# Editing a minibinder against an ABM domain-containing protein

The target is an ABM domain-containing protein from Actinomycetes.

Target sequence: MTDSLNSKTHTADPVVLIKTYTVPSEEADYFTEAYQENARIMSTQPGFIRSRLHRPLADAPETRFVHVAEWSSGTELDRATGNQEWHAALKRLFDDPELHITSEPASYRVVVEFRAS

Starting binder sequence: GPKPTPEFKRQMDKLLDDFEAELNALAAAGAPMFELRERGSVYTAGAYRLYAEAGLPSREFVKLLKAAVPADLEARRRIFDEARRRVAAL

Predicted structure:
């Protein structure tokens, strides 16, 4: 067995995937429409809980969207990234000649949580 | 129209060198294609921005760079060599 304790715990833990997309602001509305196909596909995968795409309140030459997705486990997120329909949708998004976006993903565990009283 | 400066060419040369190196490293590590696309987007969007700032049309150049992402090692080398030739010719 090649797994470590850290690897198994990390893999089984719930994760939050955060992606920052930097988009030229003239492309922002189009990006919002084009992004929906990727989100829809991921929403059907085992372990998906919820996602939100957040748009900044302030205007700027570049719009920095923040995508936040909650997953039941890192293992399920990893498995979902193997989905071939999602691969095709991601390819269409990044290869679109009308889009000049970046994507900077990172995965997190929740280490502090508060709820409304 | 605007003329690419020595600084533009230096920035583009660095971008192309870093892009090729990262794609090669990710491919050698067995990274999945979506990861190559996500990391590559930093460089292709950067190239778009540099060309726009220089007042240069970028569509065909960005298309060339995007083709490097799924390319194998030999094809990728040829694409980056061509990209460098195009920058040098500006």
């Amino acid at each position: 067995m090649t797994d470590s304790l850290n690897s198994k715990t990390h893999t089984a833990d719930p994760v939050v995937l955060i992606k920052t997309y930097t988009v030229p602001s003239e492309e922002a509305d189009y990006f919002t429409e084009a992004y929906q196909e990727n989100a829809r596909i991921m929403s059907t995968q085992p372990g998906f809980i919820r996602s939100r795409l957040h748009r900044p309140l302030a205007d700027a030459p570049e719009t920095r969207f923040v995508h936040v997705a909650e997953w039941s486990s890192g293992t399920e997120l990893d498995r979902a990234t193997g989905n071939q329909e999602w691969h095709a949708a991601l390819k269409r998004l990044f290869d679109d000649p009308e889009l000049h976006i970046t994507s900077e993903p990172a995965s997190y565990r929740v280490v502090v949580e508060f709820r409304a009283s | 129209g605007p003329k690419p400066t020595p600084e533009f060419k230096r920035q583009m040369d660095k971008l192309l060198d870093d892009f090729e190196a990262e794609l090669n490293a990710l491919a050698a590590a067995g990274a999945p294609m979506f990861e190559l696309r996500e990391r590559g987007s930093v460089y292709t969007a950067g190239a778009y921005r540099l060309y726009a700032e220089a007042g240069l049309p970028s569509r065909e150049f960005v298309k060339l760079l995007k083709a490097a992402v799924p390319a194998d090692l030999e094809a990728r080398r040829r694409i980056f060599d061509e990209a460098r030739r195009r920058v040098a010719a500006l």

All structures and outcomes here are computed rather than measured, so experiments might show different effects on binding.

## The face of binder helix 2

What does E38→G do in binder helix 2, where the glutamate forms a salt bridge with target K19 and lies against target F94 and P105?

Result: The calculation disfavors the edit, and E38 stays. The design has no reliable placement on the target. Glycine removes the charge pairing and tends to loosen helices, and either effect could contribute.

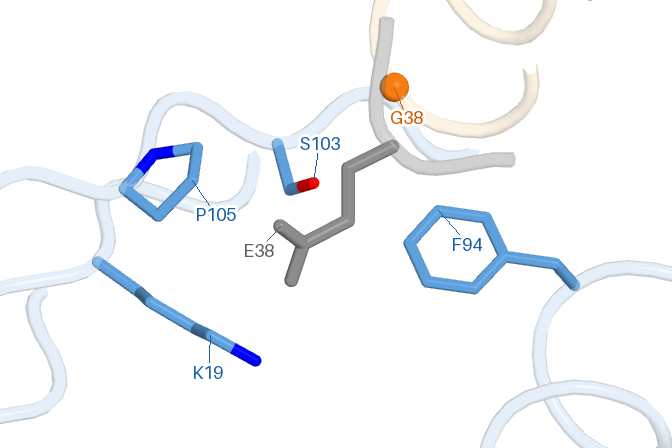
E38→G beside target K19, F94 and P105, with the old side chain gray, the new one orange and target residues blue. In every panel, a dashed line is a polar contact in that particular model; the discussion ignores those that don't recur across predictions.

Binder S41 touches target F94 and hydrogen-bonds to the backbone of target S103. How does S41→L fare?

Result: The modelled interface deteriorates sharply, leaving the binder's position uncertain, so serine is kept. Leucine has no hydroxyl to offer the target's strand and is probably too bulky here.

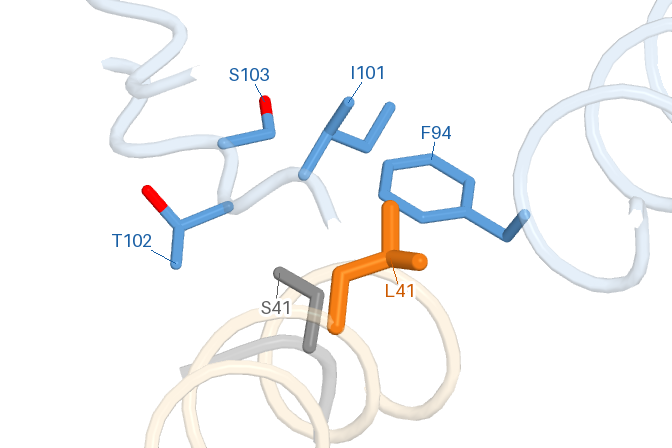
S41→L overlaid on the earlier design's pose, near target F94 and S103.

What follows from F34→K, which replaces a binder ring resting on target T81, W86 and L90?

Result: This design is disfavored and set aside. Lysine only grazes target T81, and its charge probably suits this largely nonpolar patch poorly. Elsewhere, binder S41 shifts its hydrogen bond from the backbone of target S103 to that of I101, binder Y48 bonds to target E26, and binder V62 meets target H100.

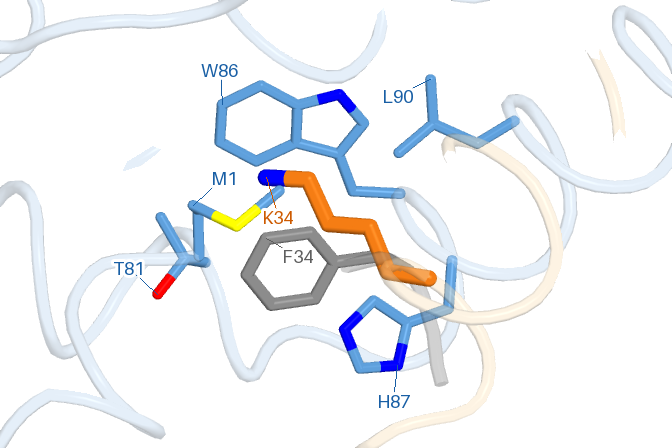
F34→K with target T81, W86 and L90.

Binder R49 forms a salt bridge with target E62. What happens with R49→N?

Result: The modelled interface improves, making this the best design so far. Asparagine hydrogen-bonds to the same glutamate. A shorter, neutral side chain may be easier to hold in place, though the contacts alone do not explain the gain.

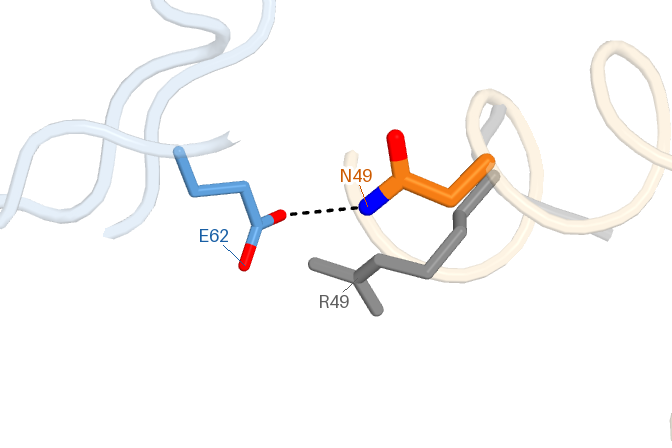
R49→N with target E62.

How does F34→M compare, putting a flexible nonpolar chain where the binder's ring meets target T81, W86 and L90?

Result: The calculation disfavors it, and F34 remains. Of those target partners, methionine keeps only L90, suggesting that nonpolar character alone is not enough at this position.

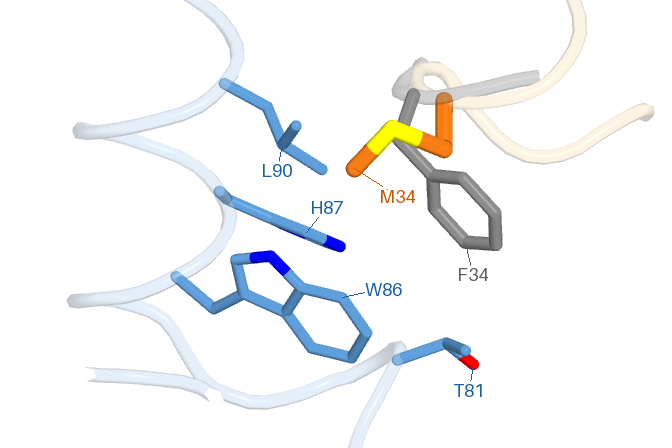
F34→M with target T81, W86 and L90.

Binder R37 lies against target K91 and F94, with its positive charge close to that of the lysine. What does R37→Y change?

Result: The edit is favored and joins N49 in the best design so far. Tyrosine keeps both packing partners, probably while relieving the repulsion between like charges. Binder N49 loses its hydrogen bond to target E62, so that bond appears dispensable.

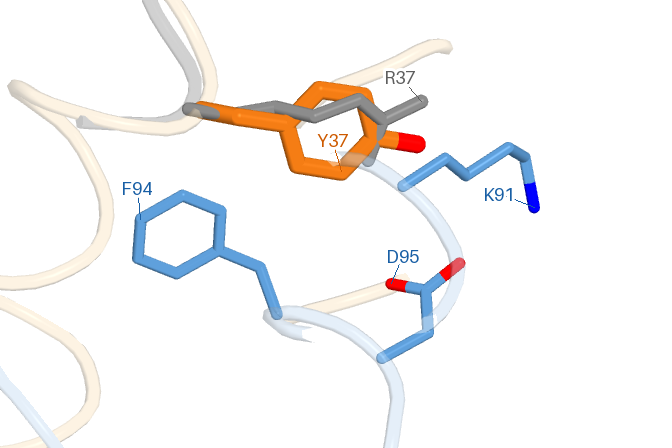
R37→Y with target K91, F94 and D95.

What comes of Y48→S, at a binder tyrosine that leans on target H100?

Result: The modelled interface deteriorates greatly, and Y48 is retained. No dependable bound arrangement emerges. Serine is presumably too short to replace the broad contact an aromatic ring makes with histidine.

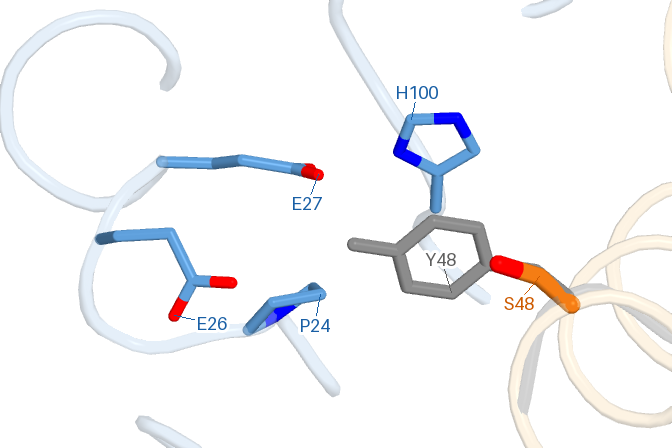
Y48→S overlaid on the earlier design's pose, near target P24, E26 and H100.

## Binder helices 2 and 3 around target F94

In binder helix 3, K66 hydrogen-bonds to the backbone of target F94, D96 and L99. What is the effect of K66→L?

Result: The calculation strongly disfavors this design and cannot place it with confidence, so the edit is dropped. Backbone carbonyls where a target helix runs into a loop likely need a hydrogen-bond donor, which leucine's side chain lacks.

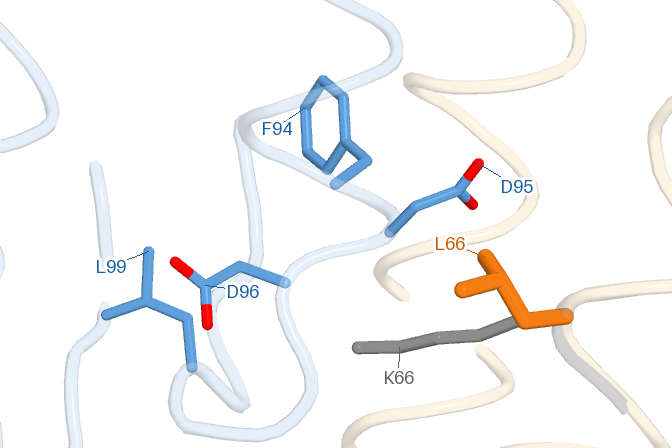
K66→L overlaid on the earlier design's pose, near target F94, D96 and L99.

Binder F34 now contacts target T81, W86, H87 and L90. Where does F34→Q lead?

Result: The modelled interface is about as good as before, and F34 stays. Glutamine rests on target W86, while binder K66 gains contact with target D95 and binder E38 loses contact with target F94. Lysine and methionine both lose W86, so reaching that tryptophan may be what matters, although those edits were made in earlier designs.

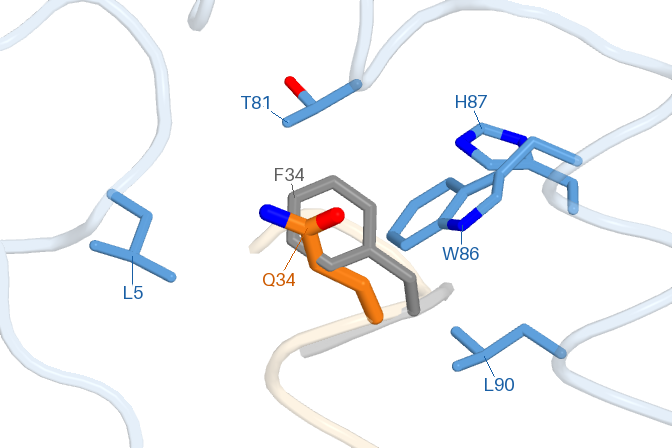
F34→Q with target T81, W86, H87 and L90.

What about S41→V, at the binder serine that sits against target F94 and bonds to the backbone of target S103?

Result: Valine is heavily disfavored and is not adopted. The model settles on no trustworthy pose. Like leucine, valine adds bulk and removes the hydroxyl, so the two designs cannot separate crowding from the loss of the hydrogen bond.

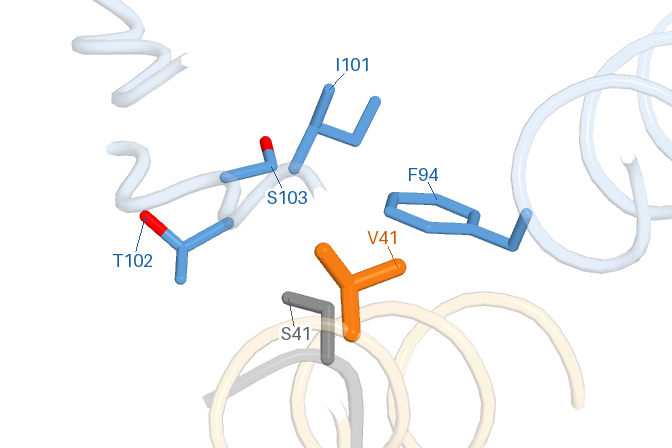
S41→V overlaid on the earlier design's pose, near target F94 and S103.

Binder V62, in helix 3, only brushes target H100. How is V62→S judged?

Result: The modelled interface deteriorates, so valine is kept. Serine brushes the same histidine, and binder R59 gains a hydrogen bond to the backbone of target P97. These contacts leave the decline unexplained.

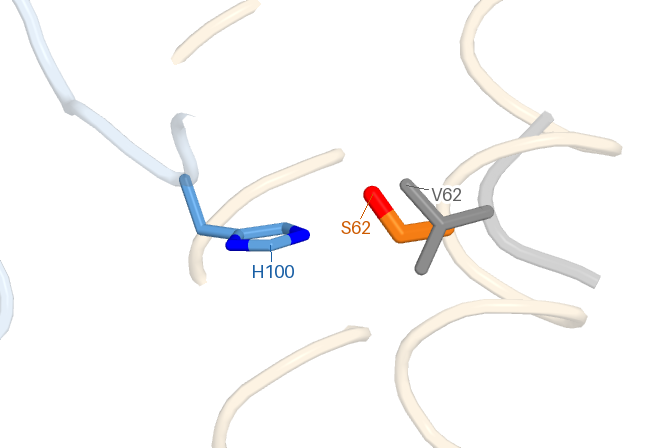
V62→S with target H100.

What does K66→H do where the binder's lysine bonds to the backbone of target F94, D96 and L99?

Result: The calculation disfavors histidine, and the edit is discarded. It lies against target D95 but keeps only the bond to F94. Being shorter and mostly uncharged, it probably cannot engage the whole cluster of carbonyls.

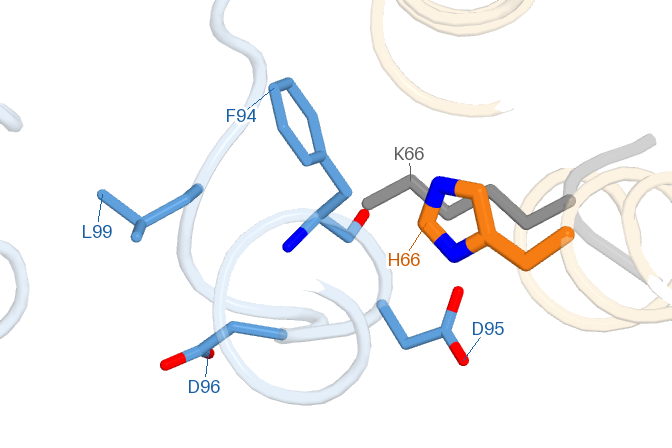
K66→H with target F94, D95, D96 and L99.

## Along binder helices 1 and 2

Binder E35, in helix 2, makes glancing contact with target N6. What follows from E35→S?

Result: The calculation has no clear preference, and E35 remains. Serine makes similarly faint contact with target L5, suggesting that this position depends little on the target's N-terminal loop.

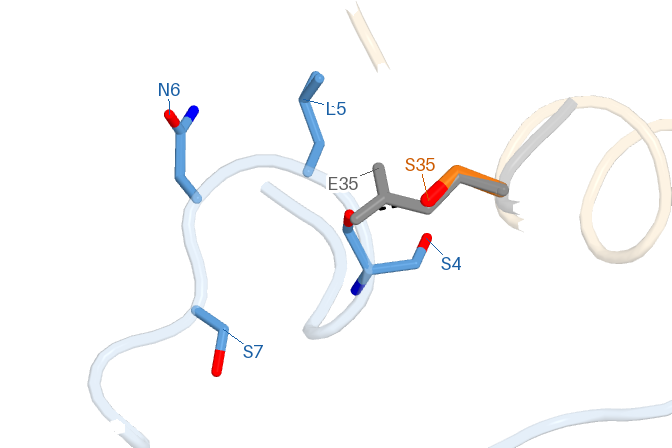
E35→S with target S4, L5 and N6.

How does Y37→E fare, placing a negative charge where the binder's tyrosine rests on target K91 and F94?

Result: The modelled interface deteriorates, and tyrosine stays. Glutamate touches the same residues but forms no salt bridge with target K91. With arginine also behind tyrosine, this site seems to prefer a neutral ring to either charge.

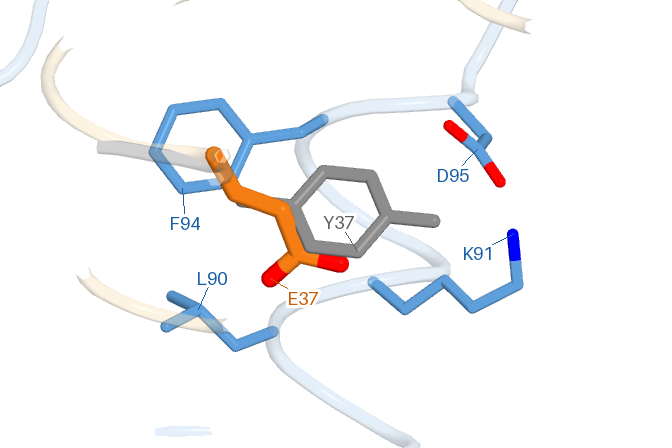
Y37→E with target K91, F94 and D95.

Binder V42, also in helix 2, scarcely reaches target T102. What happens with V42→Q?

Result: The design is neither favored nor disfavored, so V42 is retained. Glutamine lies against target T102 and E104 and hydrogen-bonds to the latter, while binder F34 loses contact with target H87. The new bond may do little more than replace bonds to water.

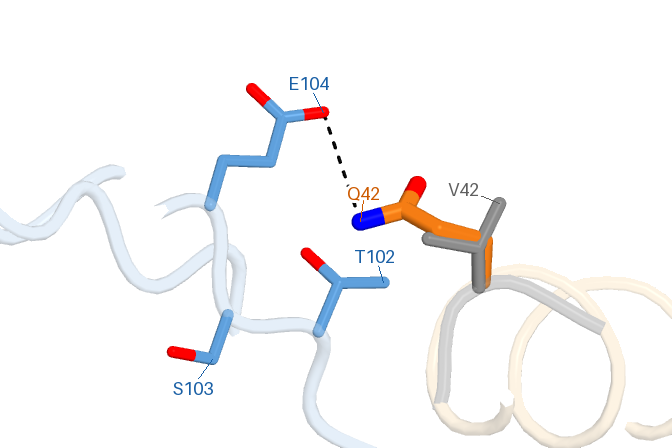
V42→Q with target T102, S103 and E104.

What does A29→I do at a position in binder helix 1 that has no consistent contact with the target?

Result: The modelled interface holds roughly level, and alanine stays. Isoleucine finds no lasting partner either, which probably explains the indifference. Binder F34 again loses contact with target H87 at no evident cost.

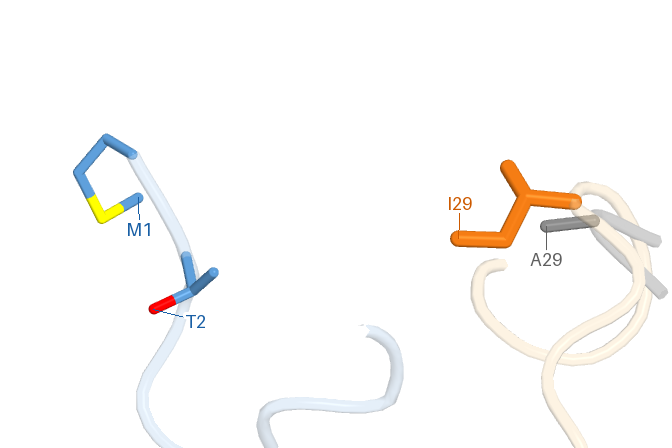
A29→I with target M1 and T2.

## Binder helix 3 and the target loop around P97

Binder R59 touches target P97 and forms a salt bridge with target E98. What is the effect of R59→E?

Result: The charge reversal is disfavored, and arginine is kept. Glutamate makes no stable contact with the target, plausibly because the acidic loop repels it.

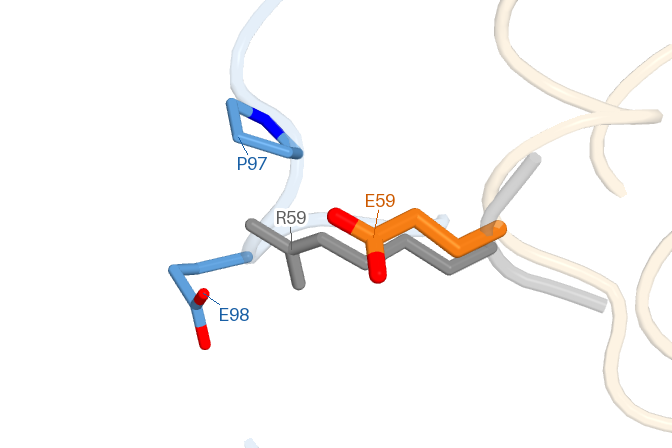
R59→E with target P97 and E98.

How does K66→R compare, at the binder lysine that bonds to the backbone of target F94, D96 and L99?

Result: The modelled interface improves, and the edit is carried forward. Arginine preserves those bonds and also lies against target D95. Its long reach and broad, positive array of donors probably suit the carbonyls better than lysine, histidine or leucine does.

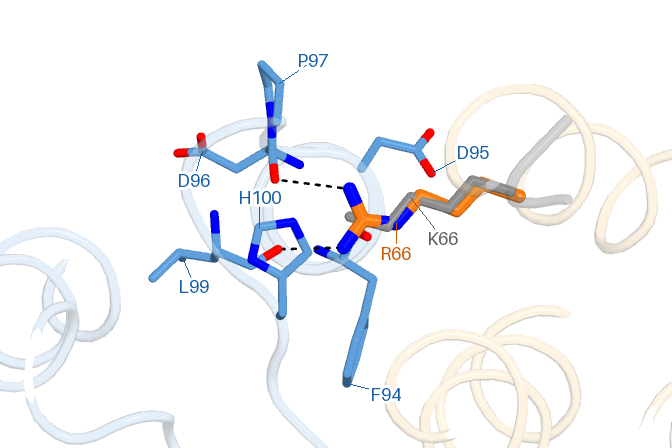
K66→R with target F94, D95, D96 and L99.

## The whole interface

The best design overall combines R49→N, R37→Y and K66→R. The calculation strongly favors it over the start and predicts its interface with confidence.

Final binder sequence: GPKPTPEFKRQMDKLLDDFEAELNALAAAGAPMFELYERGSVYTAGAYNLYAEAGLPSREFVKLLRAAVPADLEARRRIFDEARRRVAAL

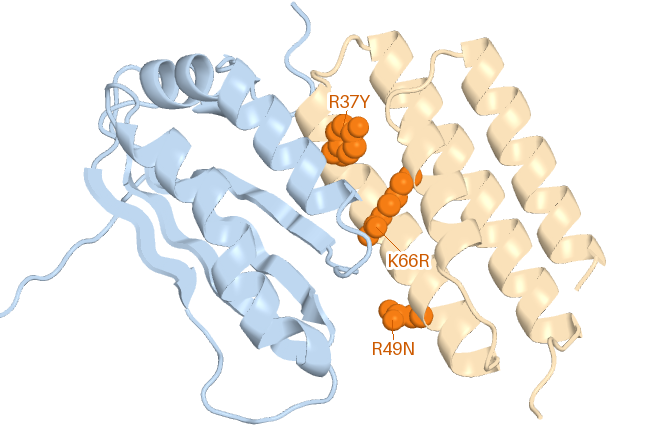
The final complex, with the target pale blue, the binder pale orange and side chains that differ from the start as orange spheres.

The predictions favor a binder that surrounds target F94. On binder helix 2, that means a neutral aromatic ring at 37, a glutamate at 38 to pair with target K19, and a small serine at 41 to bond to the backbone of target S103. Binder position 48 favors a ring against target H100, and 49 prefers asparagine to arginine. At binder position 34, phenylalanine and glutamine both reach target W86 and fare alike.

On binder helix 3, the predictions favor long, positive side chains: arginine at 59 for target E98, and arginine at 66 for the backbone of target F94, D96 and L99. The edits tried at binder positions 29, 35 and 42 make little difference.

The calculation argues against lysine or methionine at binder position 34, either charge at 37, glycine at 38, larger nonpolar residues at 41, serine at 48 or 62, an acid at 59, and leucine or histidine at 66. The largest predicted losses come from leucine or valine at 41, serine at 48 and leucine at 66.